Researcher: The surface this nanobody covers is a mostly helical patch, bordered by loops, on a bacterial stress-response A/B barrel domain-containing protein.

The target sequence is: MFHHIVFFYLKKDITSAQRAEFETKLRGLLAIKSIHSGYVGIPSTHAVRPIIDTSYDFAEFFVFKNHADHDAYQIDPIHQAFIADCKAYWDSVKIYDFE

The starting binder, numbered sequentially rather than by an antibody scheme, is: EVQLVESGGGLVKPGGSLRLSCAASGFTISKYIMAWFRQAPGKEREFVSAILPTGRTGYADSVKGRFTISRDNAKNSLYLQMNSLRAEDTAVYYCAAGIFEDDGPIEVYWGQGTLVTVSS

Modeller: The patch runs from target Lys65 to Gln80, joined by Lys33 and Ser34, and meets both the binder's CDR loops and its framework. Every structure, gain and loss here is a computational estimate, not a measurement. Each variant is compared with the working design, the best so far.

Researcher: Binder Ala35, in CDR1, grazes target Ile75. Would you expect p.Ala35Phe to loosen the hold?

Modeller: Yes, the predicted hold loosens greatly, and no reliable binding arrangement emerges. A phenyl ring probably needs more room than the methyl group leaves.

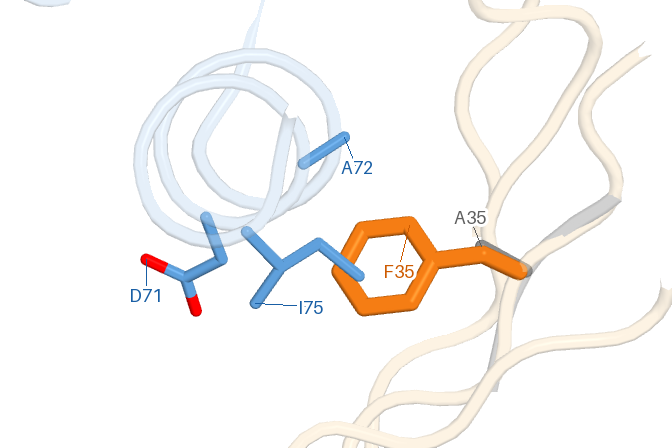
The p.Ala35Phe variant overlaid on the working design's pose, with the old side chain gray, the new one orange, and target Asp71, Ala72 and Ile75 blue. Dashes in these pictures mark polar contacts in a single prediction; some don't hold up in repeat predictions, and the text doesn't count them.

Researcher: Binder Thr57, in CDR2, lightly contacts target Asn66 and Ala68. Can p.Thr57Val be regarded as beneficial?

Modeller: No, it is predicted to be highly detrimental, leaving the binder's placement uncertain. Valine has nearly threonine's shape, so the missing hydroxyl may be what matters.

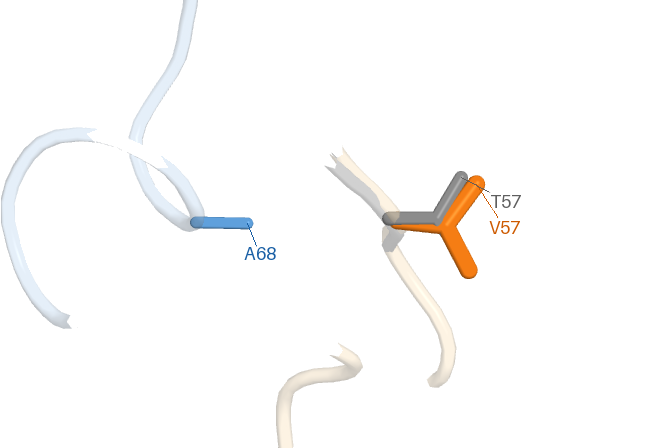
Overlay of p.Thr57Val on the working pose, beside target Ala68.

Researcher: Say we put p.Thr57Arg at that same position. Gain, loss or no real change?

Modeller: A large predicted loss, without a dependable complex. Arginine is polar but long and charged, so both replacements suggest a need for something small and polar.

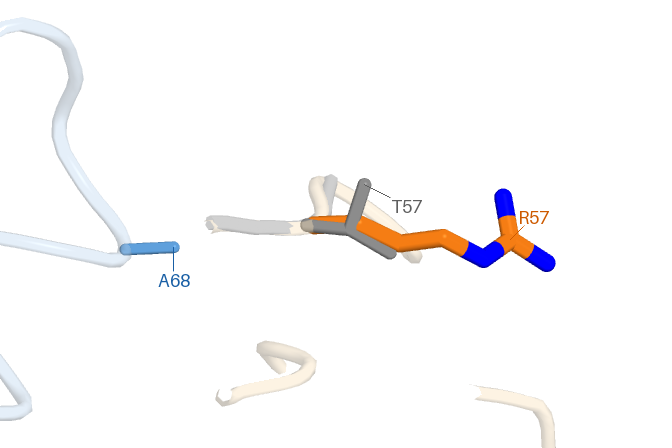
Overlay of p.Thr57Arg on the working pose, beside target Ala68.

Researcher: Binder Gly98, in CDR3, just reaches target Ile75. How does p.Gly98Leu alter the interaction?

Modeller: The modelled interaction is sharply diminished, and its geometry becomes unclear. Adding a side chain may crowd the target helix or disfavor a backbone shape that glycine allows.

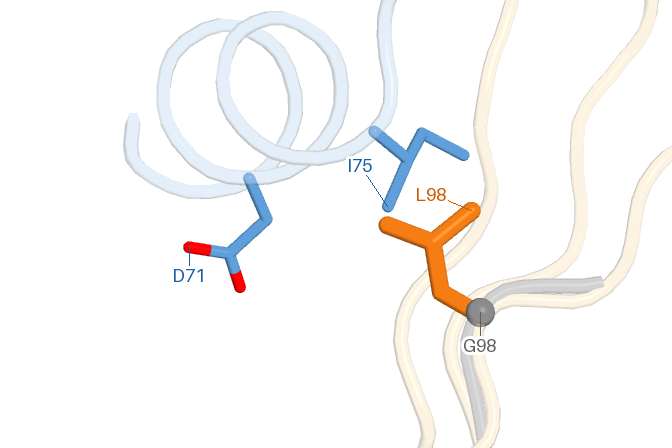
Overlay of p.Gly98Leu near target Asp71 and Ile75.

Researcher: Binder Val108, also in CDR3, rests against target Ile75. Does p.Val108Met reduce affinity?

Modeller: Yes, predicted affinity falls steeply, with no convincing fit. Compact, branched valine probably meets that isoleucine better than a long, flexible methionine can.

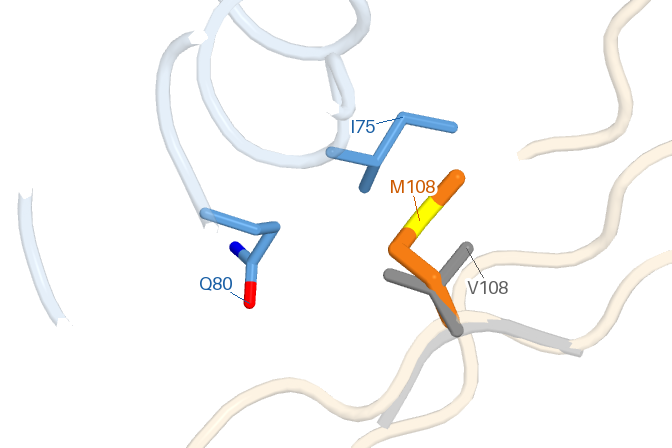
Overlay of p.Val108Met near target Ile75 and Gln80.

Researcher: Binder Gly58, in CDR2, skims target Asn66, Ala68 and Asp69. Would you expect p.Gly58Ala to weaken the grip?

Modeller: Yes, the computed grip is far weaker, and the binder has no clear placement. The chains may approach too closely here for even an extra methyl group.

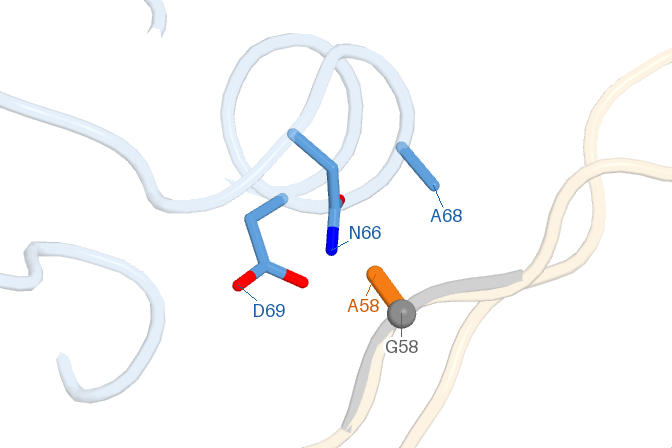
Overlay of p.Gly58Ala near target Asn66, Ala68 and Asp69.

Researcher: Binder Arg56, in CDR2, hydrogen-bonds to target His67. Is p.Arg56Ile beneficial for engagement?

Modeller: No, it is strongly detrimental in the prediction, which offers no trustworthy complex. Isoleucine's side chain cannot form hydrogen bonds, a plausible drawback beside this histidine.

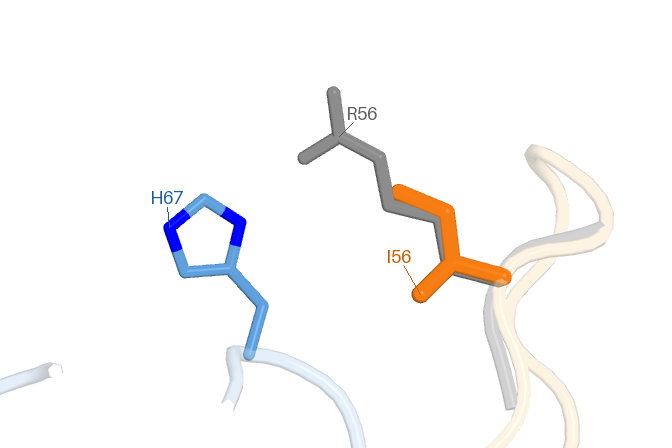
Overlay of p.Arg56Ile beside target His67.

Researcher: Binder Ile33, in CDR1, sits against target Asp71 and Ile75. Say we introduce p.Ile33Leu: gain, loss or neither?

Modeller: A large computed loss, with the binding arrangement unresolved. Leucine keeps the size and hydrophobicity but moves the branch point, which suggests that exact shape matters against this helix.

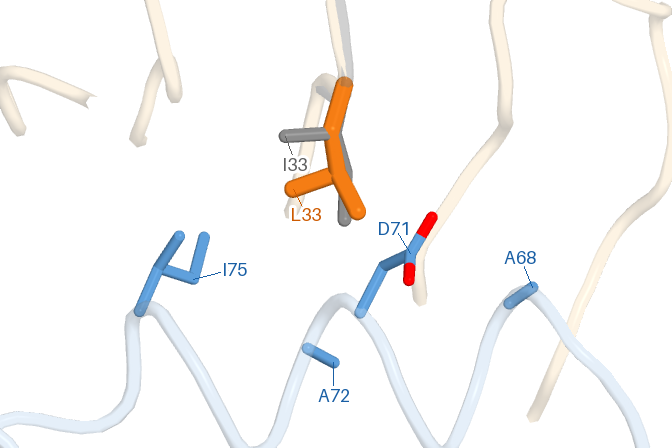
Overlay of p.Ile33Leu near target Ala68, Asp71, Ala72 and Ile75.

Researcher: Binder Ile106, in CDR3, brushes target Gln74, Ile75 and Gln80. What does p.Ile106Gln do to the interaction?

Modeller: The predicted interaction is greatly diminished, and no new contacts can be trusted. Despite the neighboring target glutamines, a hydrophobic side chain may be needed to cover Ile75 or support the binder's loop.

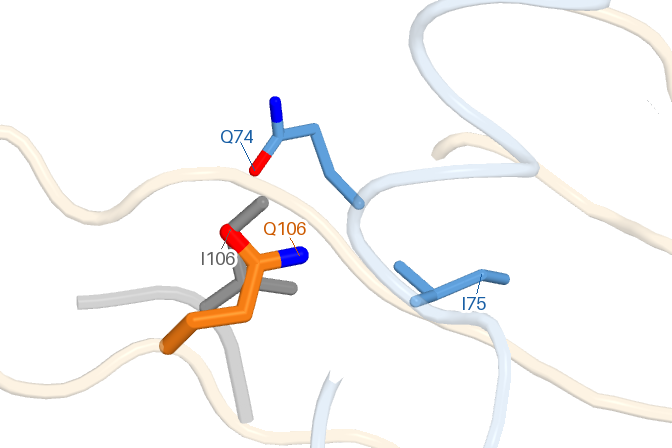
Overlay of p.Ile106Gln near target Gln74 and Ile75.

Researcher: Binder Leu52, in CDR2, nestles against target His67, Ala68 and Asp71. Does p.Leu52Phe lower affinity?

Modeller: Yes, expected affinity is much lower, with no well-defined complex. A broad, rigid ring probably fits poorly where leucine lies close to the helix.

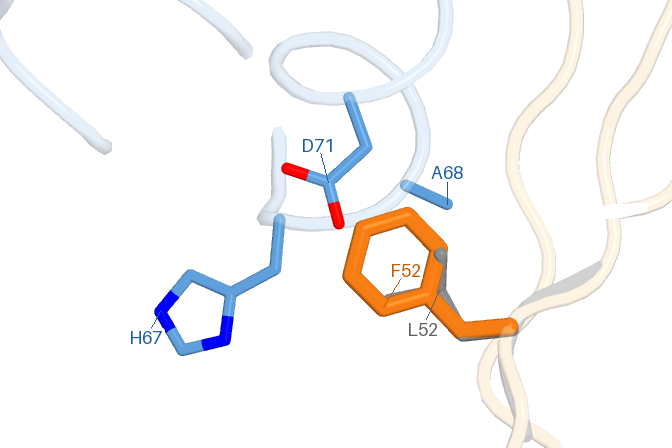
Overlay of p.Leu52Phe near target His67, Ala68 and Asp71.

Researcher: Binder Lys31, in CDR1, has no lasting contact with the target. Would you expect p.Lys31Asp to loosen the hold?

Modeller: No, the predicted hold tightens, and the mutation enters the working design. Asp31 makes no consistent target contact either, so contacts do not explain the gain. Reversing the charge might act through longer-range electrostatics or loop conformation.

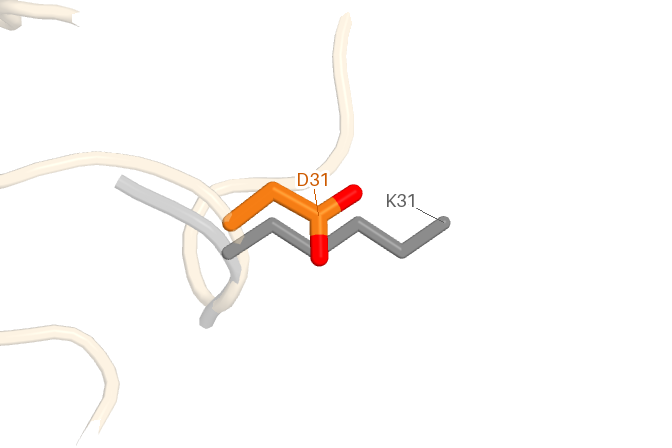
Close-up of p.Lys31Asp, with no target residue near enough to draw.

Researcher: With Asp31 in place, consider binder Arg56 and its hydrogen bond to target His67 again. Can p.Arg56Phe be considered beneficial?

Modeller: No, it is computed to be very detrimental, and the binder's position is uncertain. Phenylalanine could in principle stack with histidine, but like isoleucine it removes the polar group this position seems to need.

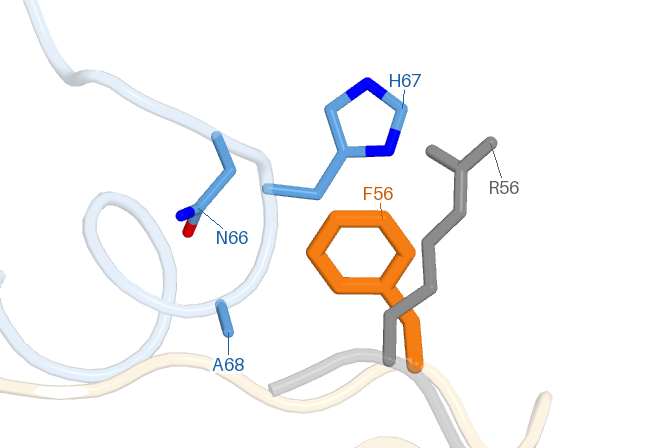
Close-up of p.Arg56Phe with target Asn66, His67 and Ala68.

Researcher: Binder Ile99, in CDR3, makes no persistent target contact. Say we add p.Ile99Lys: gain, loss or no real change?

Modeller: A predicted gain, so Lys99 joins Asp31 in the working design. The lysine also lacks a regular target partner, leaving the cause open. A charged side chain may simply suit a solvent-facing position better.

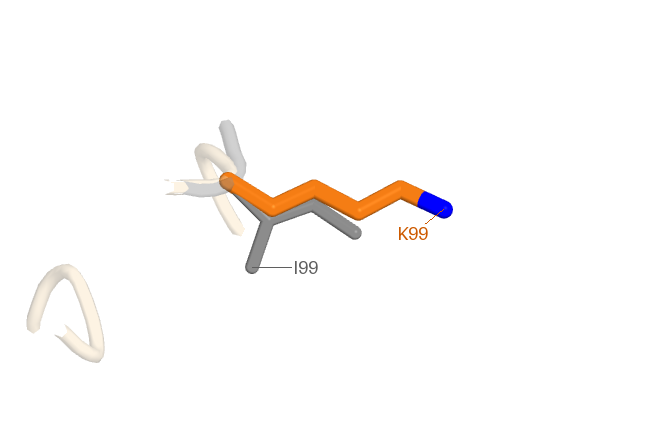
Close-up of p.Ile99Lys, with no target residue near enough to draw.

Researcher: Binder Arg56 still hydrogen-bonds to target His67. How does p.Arg56Glu alter the interaction?

Modeller: The modelled interaction is enhanced, and the mutation is carried forward. Glu56 keeps a hydrogen bond to target His67, adds one to its backbone, and lies against the residue. The shorter side chain probably positions its carboxylate to accept both bonds, which neither isoleucine nor phenylalanine can do.

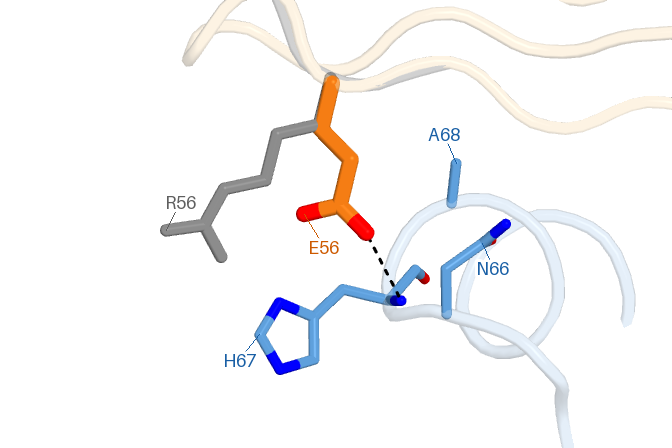
Close-up of p.Arg56Glu with target Asn66, His67 and Ala68.

Researcher: Binder Ala50, in CDR2, has only glancing contact with target Ala68 and Ala72. Does p.Ala50Phe reduce affinity?

Modeller: Yes, predicted affinity drops heavily, and no credible arrangement remains. Alanines facing each other let the chains approach closely, so a ring would likely push them apart.

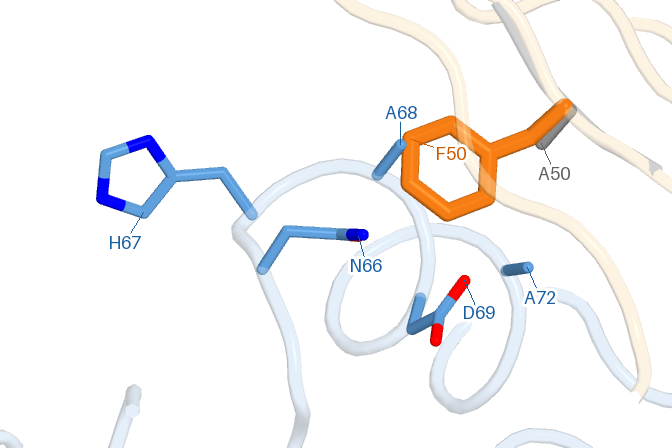
Overlay of p.Ala50Phe near target Asn66, His67, Ala68, Asp69 and Ala72.

Researcher: Return to binder Gly98, at the edge of target Ile75. Would you expect p.Gly98Val to loosen the hold?

Modeller: Yes, the computed hold is far looser, without a settled orientation. Valine is smaller than leucine yet also fares badly, consistent with a need for glycine's minimal size or backbone freedom.

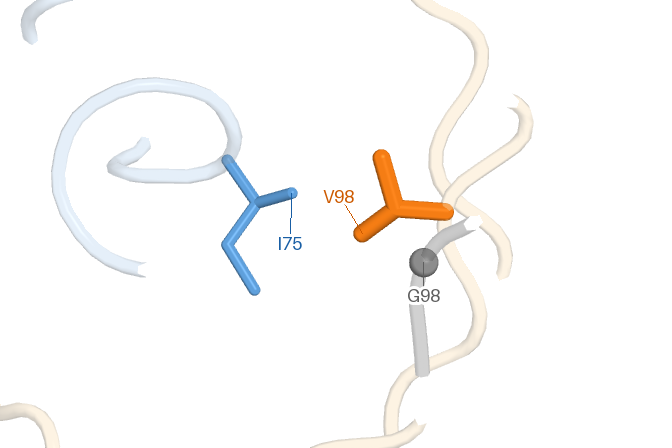
Close-up of p.Gly98Val with target Ile75.

Researcher: Binder Leu52 still lies against target His67, Ala68 and Asp71. Can p.Leu52Tyr be regarded as beneficial?

Modeller: No, it is predicted to be severely detrimental, with no reliable contacts to describe. Tyrosine offers a hydroxyl that phenylalanine lacks, but their shared bulky ring is the likely obstacle.

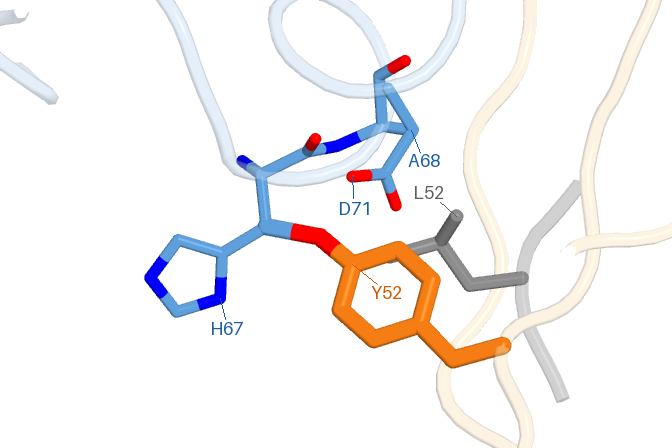
Close-up of p.Leu52Tyr with target His67, Ala68 and Asp71.

Researcher: Which design ranks highest overall?

Modeller: The one carrying p.Lys31Asp + p.Arg56Glu + p.Ile99Lys. It ranks far above the start, and its interface is predicted with confidence.

Its sequence is: EVQLVESGGGLVKPGGSLRLSCAASGFTISDYIMAWFRQAPGKEREFVSAILPTGETGYADSVKGRFTISRDNAKNSLYLQMNSLRAEDTAVYYCAAGKFEDDGPIEVYWGQGTLVTVSS

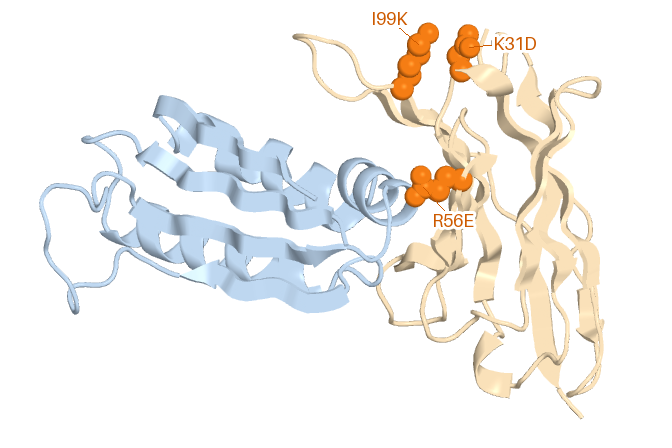
The whole final complex, with the target pale blue, the binder pale orange, and the side chains from p.Lys31Asp + p.Arg56Glu + p.Ile99Lys as orange spheres.

Researcher: What does this target want from a binder?

Modeller: The predictions favor a closely fitted hydrophobic cover over the helical patch. Binder Ile33, Phe37 and Val108 meet target Ile75, while binder Phe37, Arg45 and Trp110 meet target Pro77. Binder Leu52 lies against target His67, Ala68 and Asp71, and binder Phe100 and Ile106 reach target Gln74.

Toward the target's loops, binder Phe47 spans target Lys33, Ser34, Asp69 and Ala72. Target Lys65 forms a backbone hydrogen bond with binder Tyr59 and a salt bridge with binder Asp61, although binder Lys64 puts a like charge nearby. No variant probes the framework positions, Tyr59 or Phe100, so their importance is inferred from the modelled structure alone.

At binder position 56, the predictions favor a hydrogen-bonding partner for target His67, with glutamate ahead of arginine and both well ahead of the hydrophobic replacements. Away from direct contact, they prefer aspartate at 31 and lysine at 99. Those mutations shift charge in opposite directions, so they support no simple rule about net charge.

The predictions argue against treating light contact as spare room: binder Ala35, Ala50, Gly58 and Gly98 are best kept small, and Thr57 small and polar. They also disfavor aromatic rings at 52, glutamine at 106, and even modest reshaping of the branched hydrophobic side chains at 33 and 108.